Scientist: How does a small helical binder cover exposed hydrophobic side chains while accommodating the charges around them? That is the problem at this site on a DUF1330 domain-containing protein from Mycolicibacterium.

The target is: MNGERPDLEALSRLPADRPVVMVNLMKFTAQGRDGYQRYVDEATPHLKRIGARVRYAGDRRESVLGSDVWWDAIMVVEYPSPQAFIDMVTDPGYRDAHRLRNDALERHELIATTAWS

The starting 73-residue minibinder is: MSELEKRVEALKEYFGEEILEAFKRYAKIKKEKNLTPEEAAKYLSEEDKKFAPVFIRIEKKAKEDREAVEKLA

Colleague: All the structures and outcomes here are computed rather than measured, so real binding may differ. Each variant is built from, and compared with, the best design so far, which we call the parent.

Scientist: How would the binder fare with Arg7 to Tyr?

Colleague: Likely better than the start. In the binder's first helix, arginine rests against target Pro92 and hydrogen-bonds to the backbone of target Thr90. Tyrosine keeps only the proline contact, and binder Val54 and Ile58 lose touch with target Ile86 and Thr90, respectively. An aromatic ring may sit well against proline, but the contacts don't explain the gain. This variant becomes the parent.

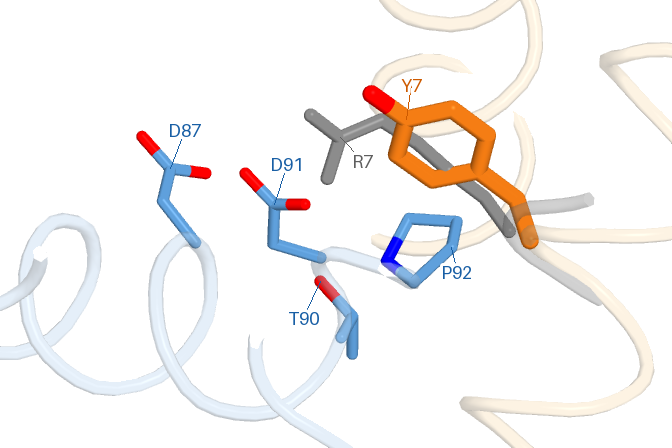
Arg7 to Tyr near target Thr90 and Pro92, with the old side chain gray, the new one orange and target residues blue. Each close-up shows one of several predicted models, with close polar atoms joined by dashes; the text counts only contacts that most of the models share.

Scientist: Does the predicted grip change with Tyr14 to Lys and Phe15 to Ile?

Colleague: Yes, it is predicted to be far looser. In the parent, these first-helix rings cover a largely nonpolar patch: Tyr14 meets target Pro6, Phe85, Val89 and His98, while Phe15 meets target Pro6, Leu8, Leu11 and Val89. The variant cannot be placed reliably. Removing both rings and adding a charge probably suits that patch poorly, though neither substitution can be blamed alone.

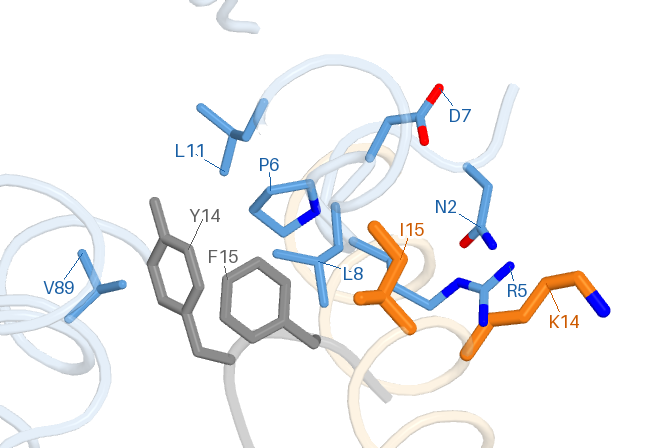
Tyr14 to Lys and Phe15 to Ile, overlaid on the parent's pose near target Pro6, Leu8, Leu11 and Val89.

Scientist: Is Ala10 to Thr with Tyr14 to Phe better, worse or a tie?

Colleague: Worse, by prediction. Ala10, in the binder's first helix, lies against target Thr90 and Arg95, and threonine reaches target Pro92 as well. Meanwhile, the ring at binder position 14 loses target Phe85, and binder Phe15 loses target Leu11. The branched threonine might shift the helix, but the two effects aren't separated.

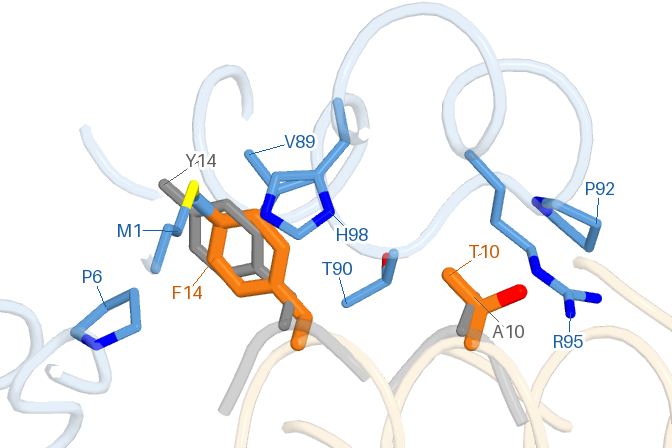
Ala10 to Thr and Tyr14 to Phe, with target Pro6, Val89, Thr90, Pro92, Arg95 and His98.

Scientist: How does Val54 to Asp alter recognition of the target?

Colleague: Predicted recognition worsens sharply. Valine, in the binder's fourth helix, touches target Leu8, and with aspartate no dependable complex emerges. A carboxylate beside leucine would presumably give up water without gaining a polar partner.

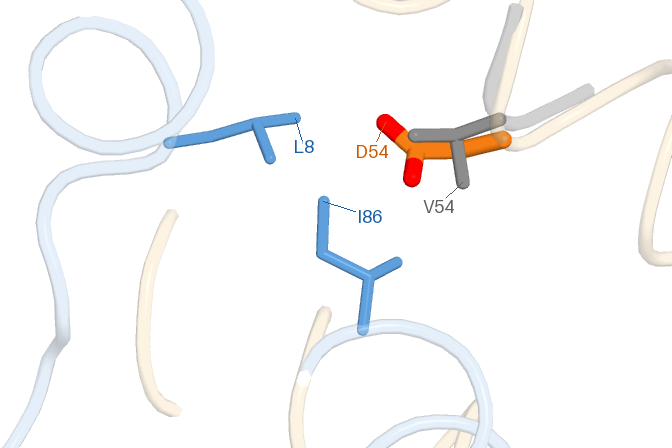
Val54 to Asp, overlaid on the parent's pose beside target Leu8 and Ile86.

Scientist: Is the Phe15 to His variant predicted to bind more strongly?

Colleague: No, it is expected to bind far more weakly. Phenylalanine nestles among target Pro6, Leu8, Leu11 and Val89, whereas the histidine variant has no convincing placement. Histidine is aromatic too, but probably too small and polar for those hydrocarbon neighbours.

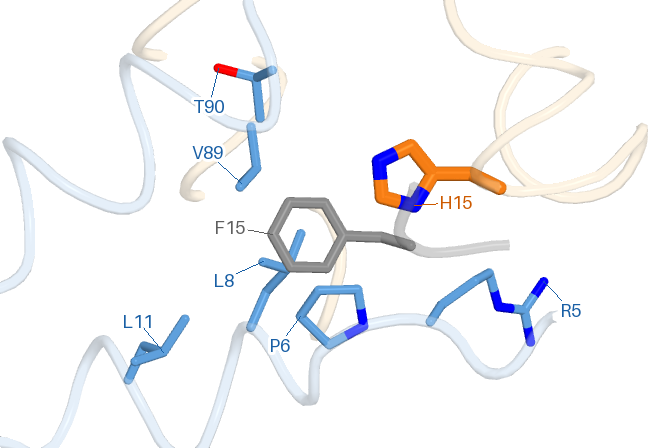
Phe15 to His among target Pro6, Leu8, Leu11 and Val89.

Scientist: Any predicted binding benefit from Ala10 to Gly?

Colleague: None, it is modelled as a large liability. Alanine's contacts with target Thr90 and Arg95 give way to an uncertain arrangement. Glycine removes a methyl group and makes the backbone more flexible, so both packing and helix stability may suffer.

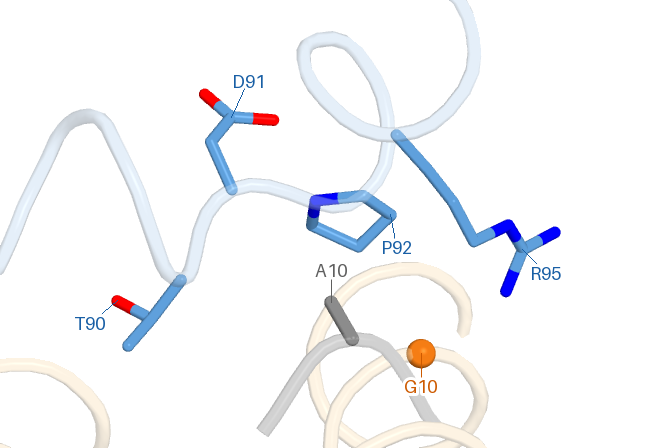
Ala10 to Gly beside target Thr90, Pro92 and Arg95.

Scientist: Were the binder to carry Tyr7 to Leu and Phe15 to Tyr, how would it fare?

Colleague: Likely far worse than the parent. Binder Tyr7 normally leans on target Pro92, and binder Phe15 on the patch around target Leu8 and Leu11. The variant has no trustworthy pose, so its contacts can't show which substitution matters more.

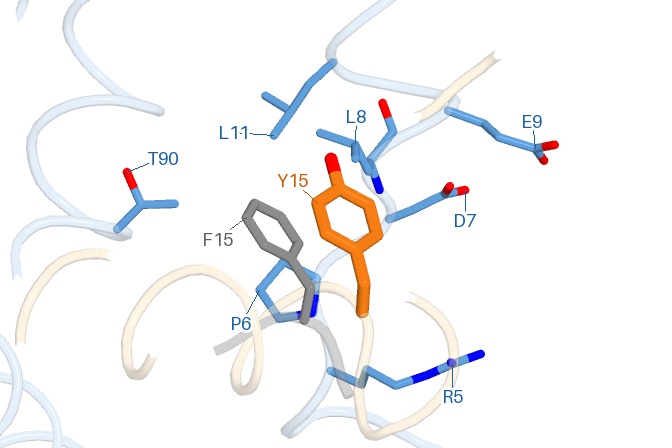
Phe15 to Tyr from the paired variant, overlaid on the parent's pose near target Pro6, Leu8 and Leu11.

Scientist: Does the expected grip change with Phe15 to Tyr alone?

Colleague: Yes, it is predicted to be looser. Tyrosine touches target Arg5, Pro6 and Leu8 and hydrogen-bonds to the Pro6 backbone, but gives up target Leu11 and Val89. Other contacts rearrange: binder Lys50 loses its salt bridge to target Glu9, and binder Val54 leaves target Leu8. Accommodating the hydroxyl seems to cost more than its hydrogen bond returns. The drop is smaller than for the pair, suggesting that Tyr7 to Leu adds harm there.

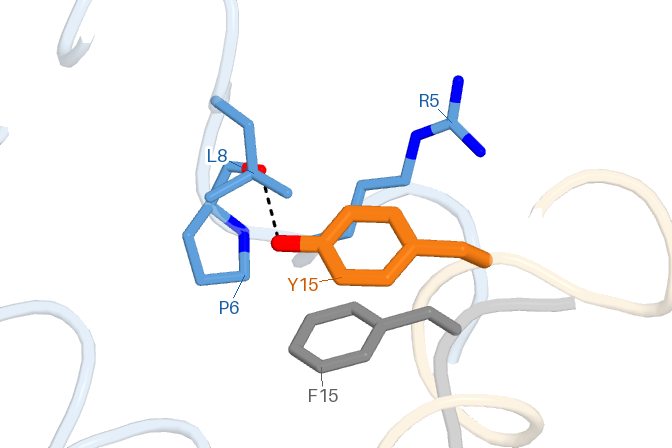
Phe15 to Tyr near target Arg5, Pro6 and Leu8, with the parent overlaid on the new pose.

Scientist: Better, worse or a tie for Phe15 to Val with Glu18 to Trp?

Colleague: Far worse in the prediction. Glu18, in the binder's second helix, has no consistent target partner, while valine would shorten the binder's reach toward target Leu11 and Val89. No reliable complex results. Losing the phenyl ring is a plausible cause, though tryptophan may contribute.

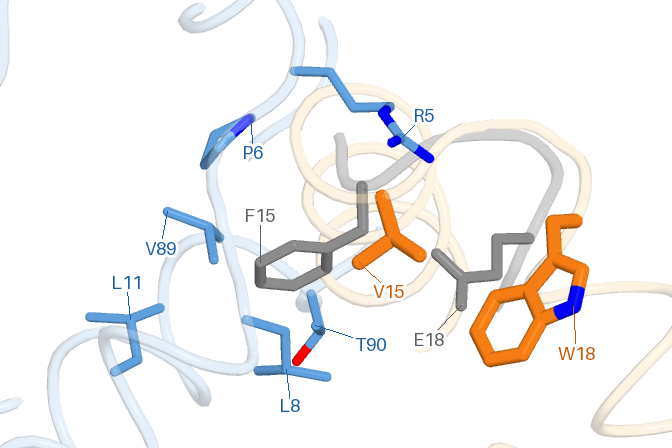
Phe15 to Val and Glu18 to Trp, overlaid on the parent's pose near target Pro6, Leu8, Leu11 and Val89.

Scientist: What do Glu13 to Ala and Tyr14 to His do to recognition?

Colleague: Modelled recognition worsens greatly. Glu13, in the binder's first helix, lies against target Arg95 and forms a salt bridge with target Arg99. Alanine cannot pair with a charge, and histidine changes the ring facing target Phe85 and Val89. Either could contribute, and the variant's placement is too uncertain to tell.

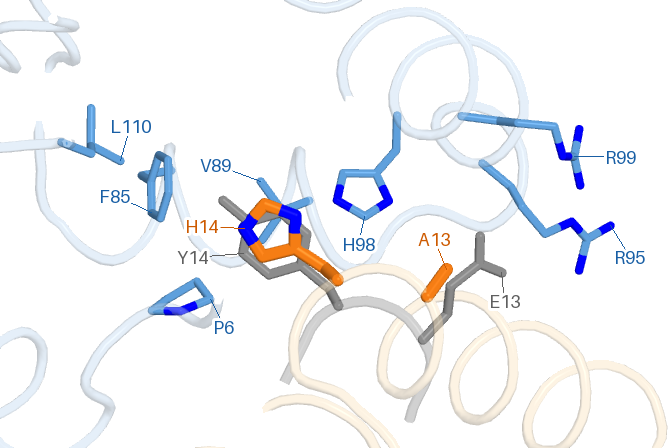
Glu13 to Ala and Tyr14 to His, with target Phe85, Val89, Arg95, His98 and Arg99.

Scientist: Is the Tyr14 to Ser variant predicted to bind more strongly?

Colleague: No, predicted binding is comparable, so the parent stays. Serine gives up target Pro6, Phe85 and His98, and binder Phe15 loses target Leu11. However, serine still touches target Val89 and hydrogen-bonds to its backbone, which may compensate. A ring at binder position 14 therefore appears dispensable.

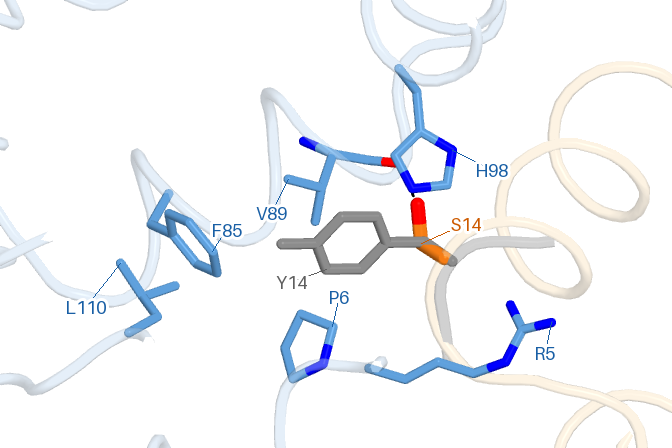
Tyr14 to Ser near target Pro6, Phe85, Val89 and His98.

Scientist: Any expected benefit from Arg57 to Thr?

Colleague: None, it is a severe predicted liability. Arginine reaches from the binder's fourth helix to form a salt bridge with target Asp87, while the threonine variant finds no dependable position. A short, neutral side chain cannot replace that bridge, and its branching may also disfavor the helix.

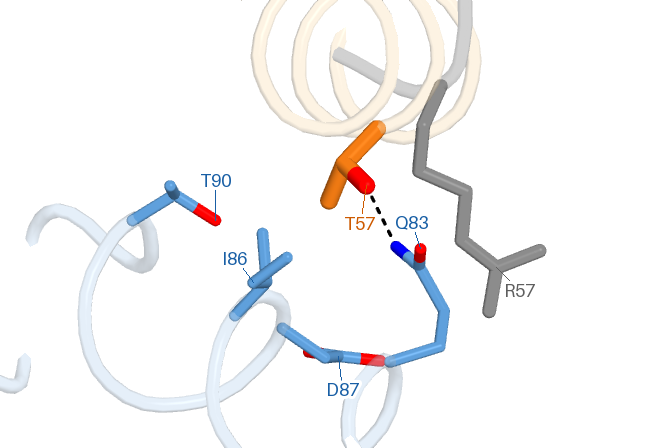
Arg57 to Thr beside target Gln83, Ile86, Asp87 and Thr90.

Scientist: How would the binder fare with Tyr14 to Phe and Ile56 to Val?

Colleague: Likely better than the parent, and both substitutions carry forward. Phenylalanine retains target Pro6, Phe85, Val89 and His98, and binder Glu13 gains packing against target Arg99. Position 56, in the binder's fourth helix, makes no lasting target contact before or after. Dropping the hydroxyl may suit the patch, or valine may adjust the binder internally. Neither earns sole credit, especially as Phe14 fares worse when paired with Thr10.

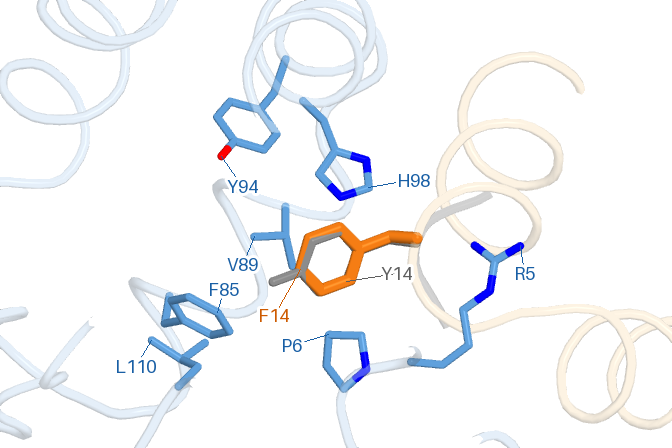
Tyr14 to Phe among target Pro6, Phe85, Val89 and His98.

Scientist: Is the target expected to be held less tightly after Glu18 to Ser?

Colleague: No, about equally tightly in the prediction. Neither side chain consistently engages the target. Binder Val54 regains target Ile86, but without a clear advantage, so the parent is unchanged.

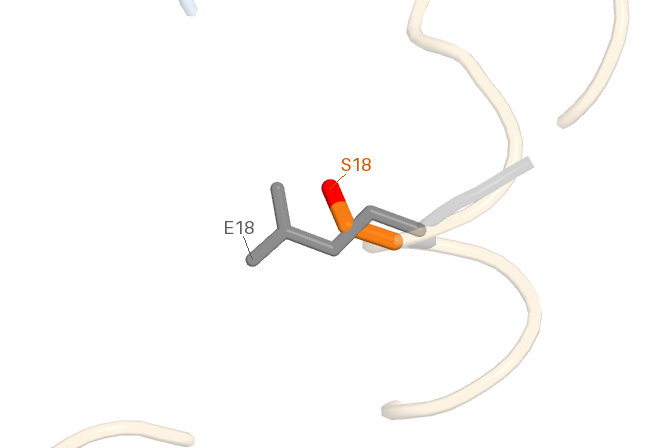
Glu18 to Ser, with no target residue close enough to be drawn.

Scientist: How would you tag Glu18 to Ser with Glu47 to Asp: better, worse or tie?

Colleague: Better, by prediction, and this becomes the parent. Position 47 sits in a binder loop, and neither substituted position holds a target contact before or after. Elsewhere, binder Ile19 gains target Leu8, binder Phe51 gains target Glu9, and binder Val54 gains target Ile86. Since Ser18 alone ties, Asp47 appears to make the difference, at least alongside serine, perhaps by subtly repositioning the helices.

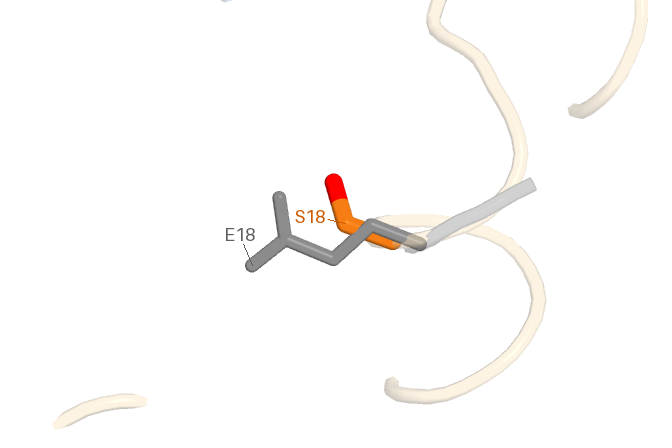
Glu18 to Ser in the paired variant, with no target residue near enough to show.

Scientist: How do Phe14 to Tyr and Lys50 to Tyr alter recognition?

Colleague: Predicted recognition becomes far worse. In the parent, Phe14 covers the patch around target Val89, and Lys50, in the binder's fourth helix, forms a salt bridge with target Glu9. The variant has no credible placement. Earlier parents accommodate Tyr14, so losing the lysine is the likelier cause, though it isn't isolated.

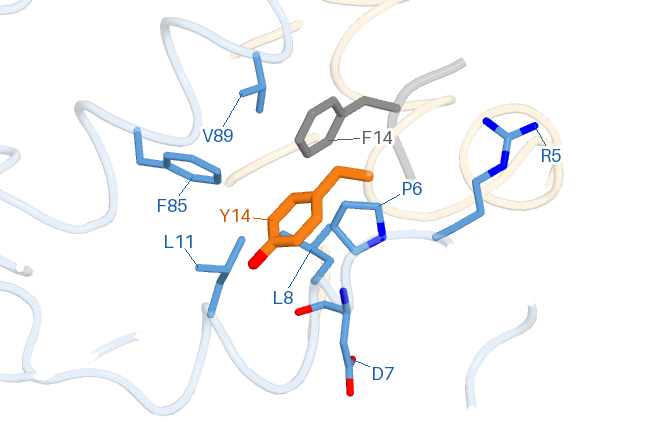
Phe14 to Tyr, overlaid on the parent's pose near target Pro6, Phe85 and Val89.

Scientist: Which design is best overall?

Colleague: The one combining Arg7 to Tyr, Tyr14 to Phe, Glu18 to Ser, Glu47 to Asp and Ile56 to Val. It is predicted to be far better than the start, with a confidently modelled interface.

Its sequence is: MSELEKYVEALKEFFGESILEAFKRYAKIKKEKNLTPEEAAKYLSEDDKKFAPVFVRIEKKAKEDREAVEKLA

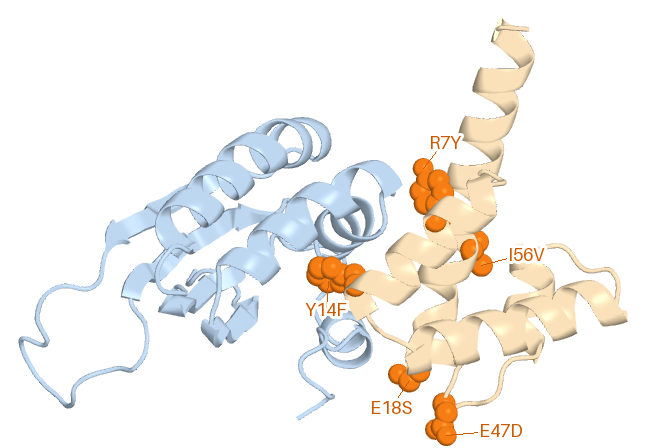
The whole final complex, with the target pale blue, the binder pale orange and side chains that differ from the start as orange spheres.

Scientist: What does this target want from a binder?

Colleague: The predictions favor a nonpolar centre, with binder Phe15 against target Pro6, Leu8, Leu11 and Val89, supported by binder Ile19, Phe51 and Val54 around target Leu8. They favor a compact alanine at binder position 10 and tyrosine at 7, against target Pro92. Binder position 14 is more permissive: the best design has phenylalanine, yet serine matches tyrosine.

Around that centre, they favor complementary charges: binder Glu13 with target Arg95 and Arg99, binder Lys50 with target Glu9, and binder Arg57 with target Asp87. Conservative substitutions outside the interface may help indirectly. The predictions argue against smaller or more polar replacements for binder Phe15, glycine at 10, aspartate at 54, and substitutions that remove those salt bridges.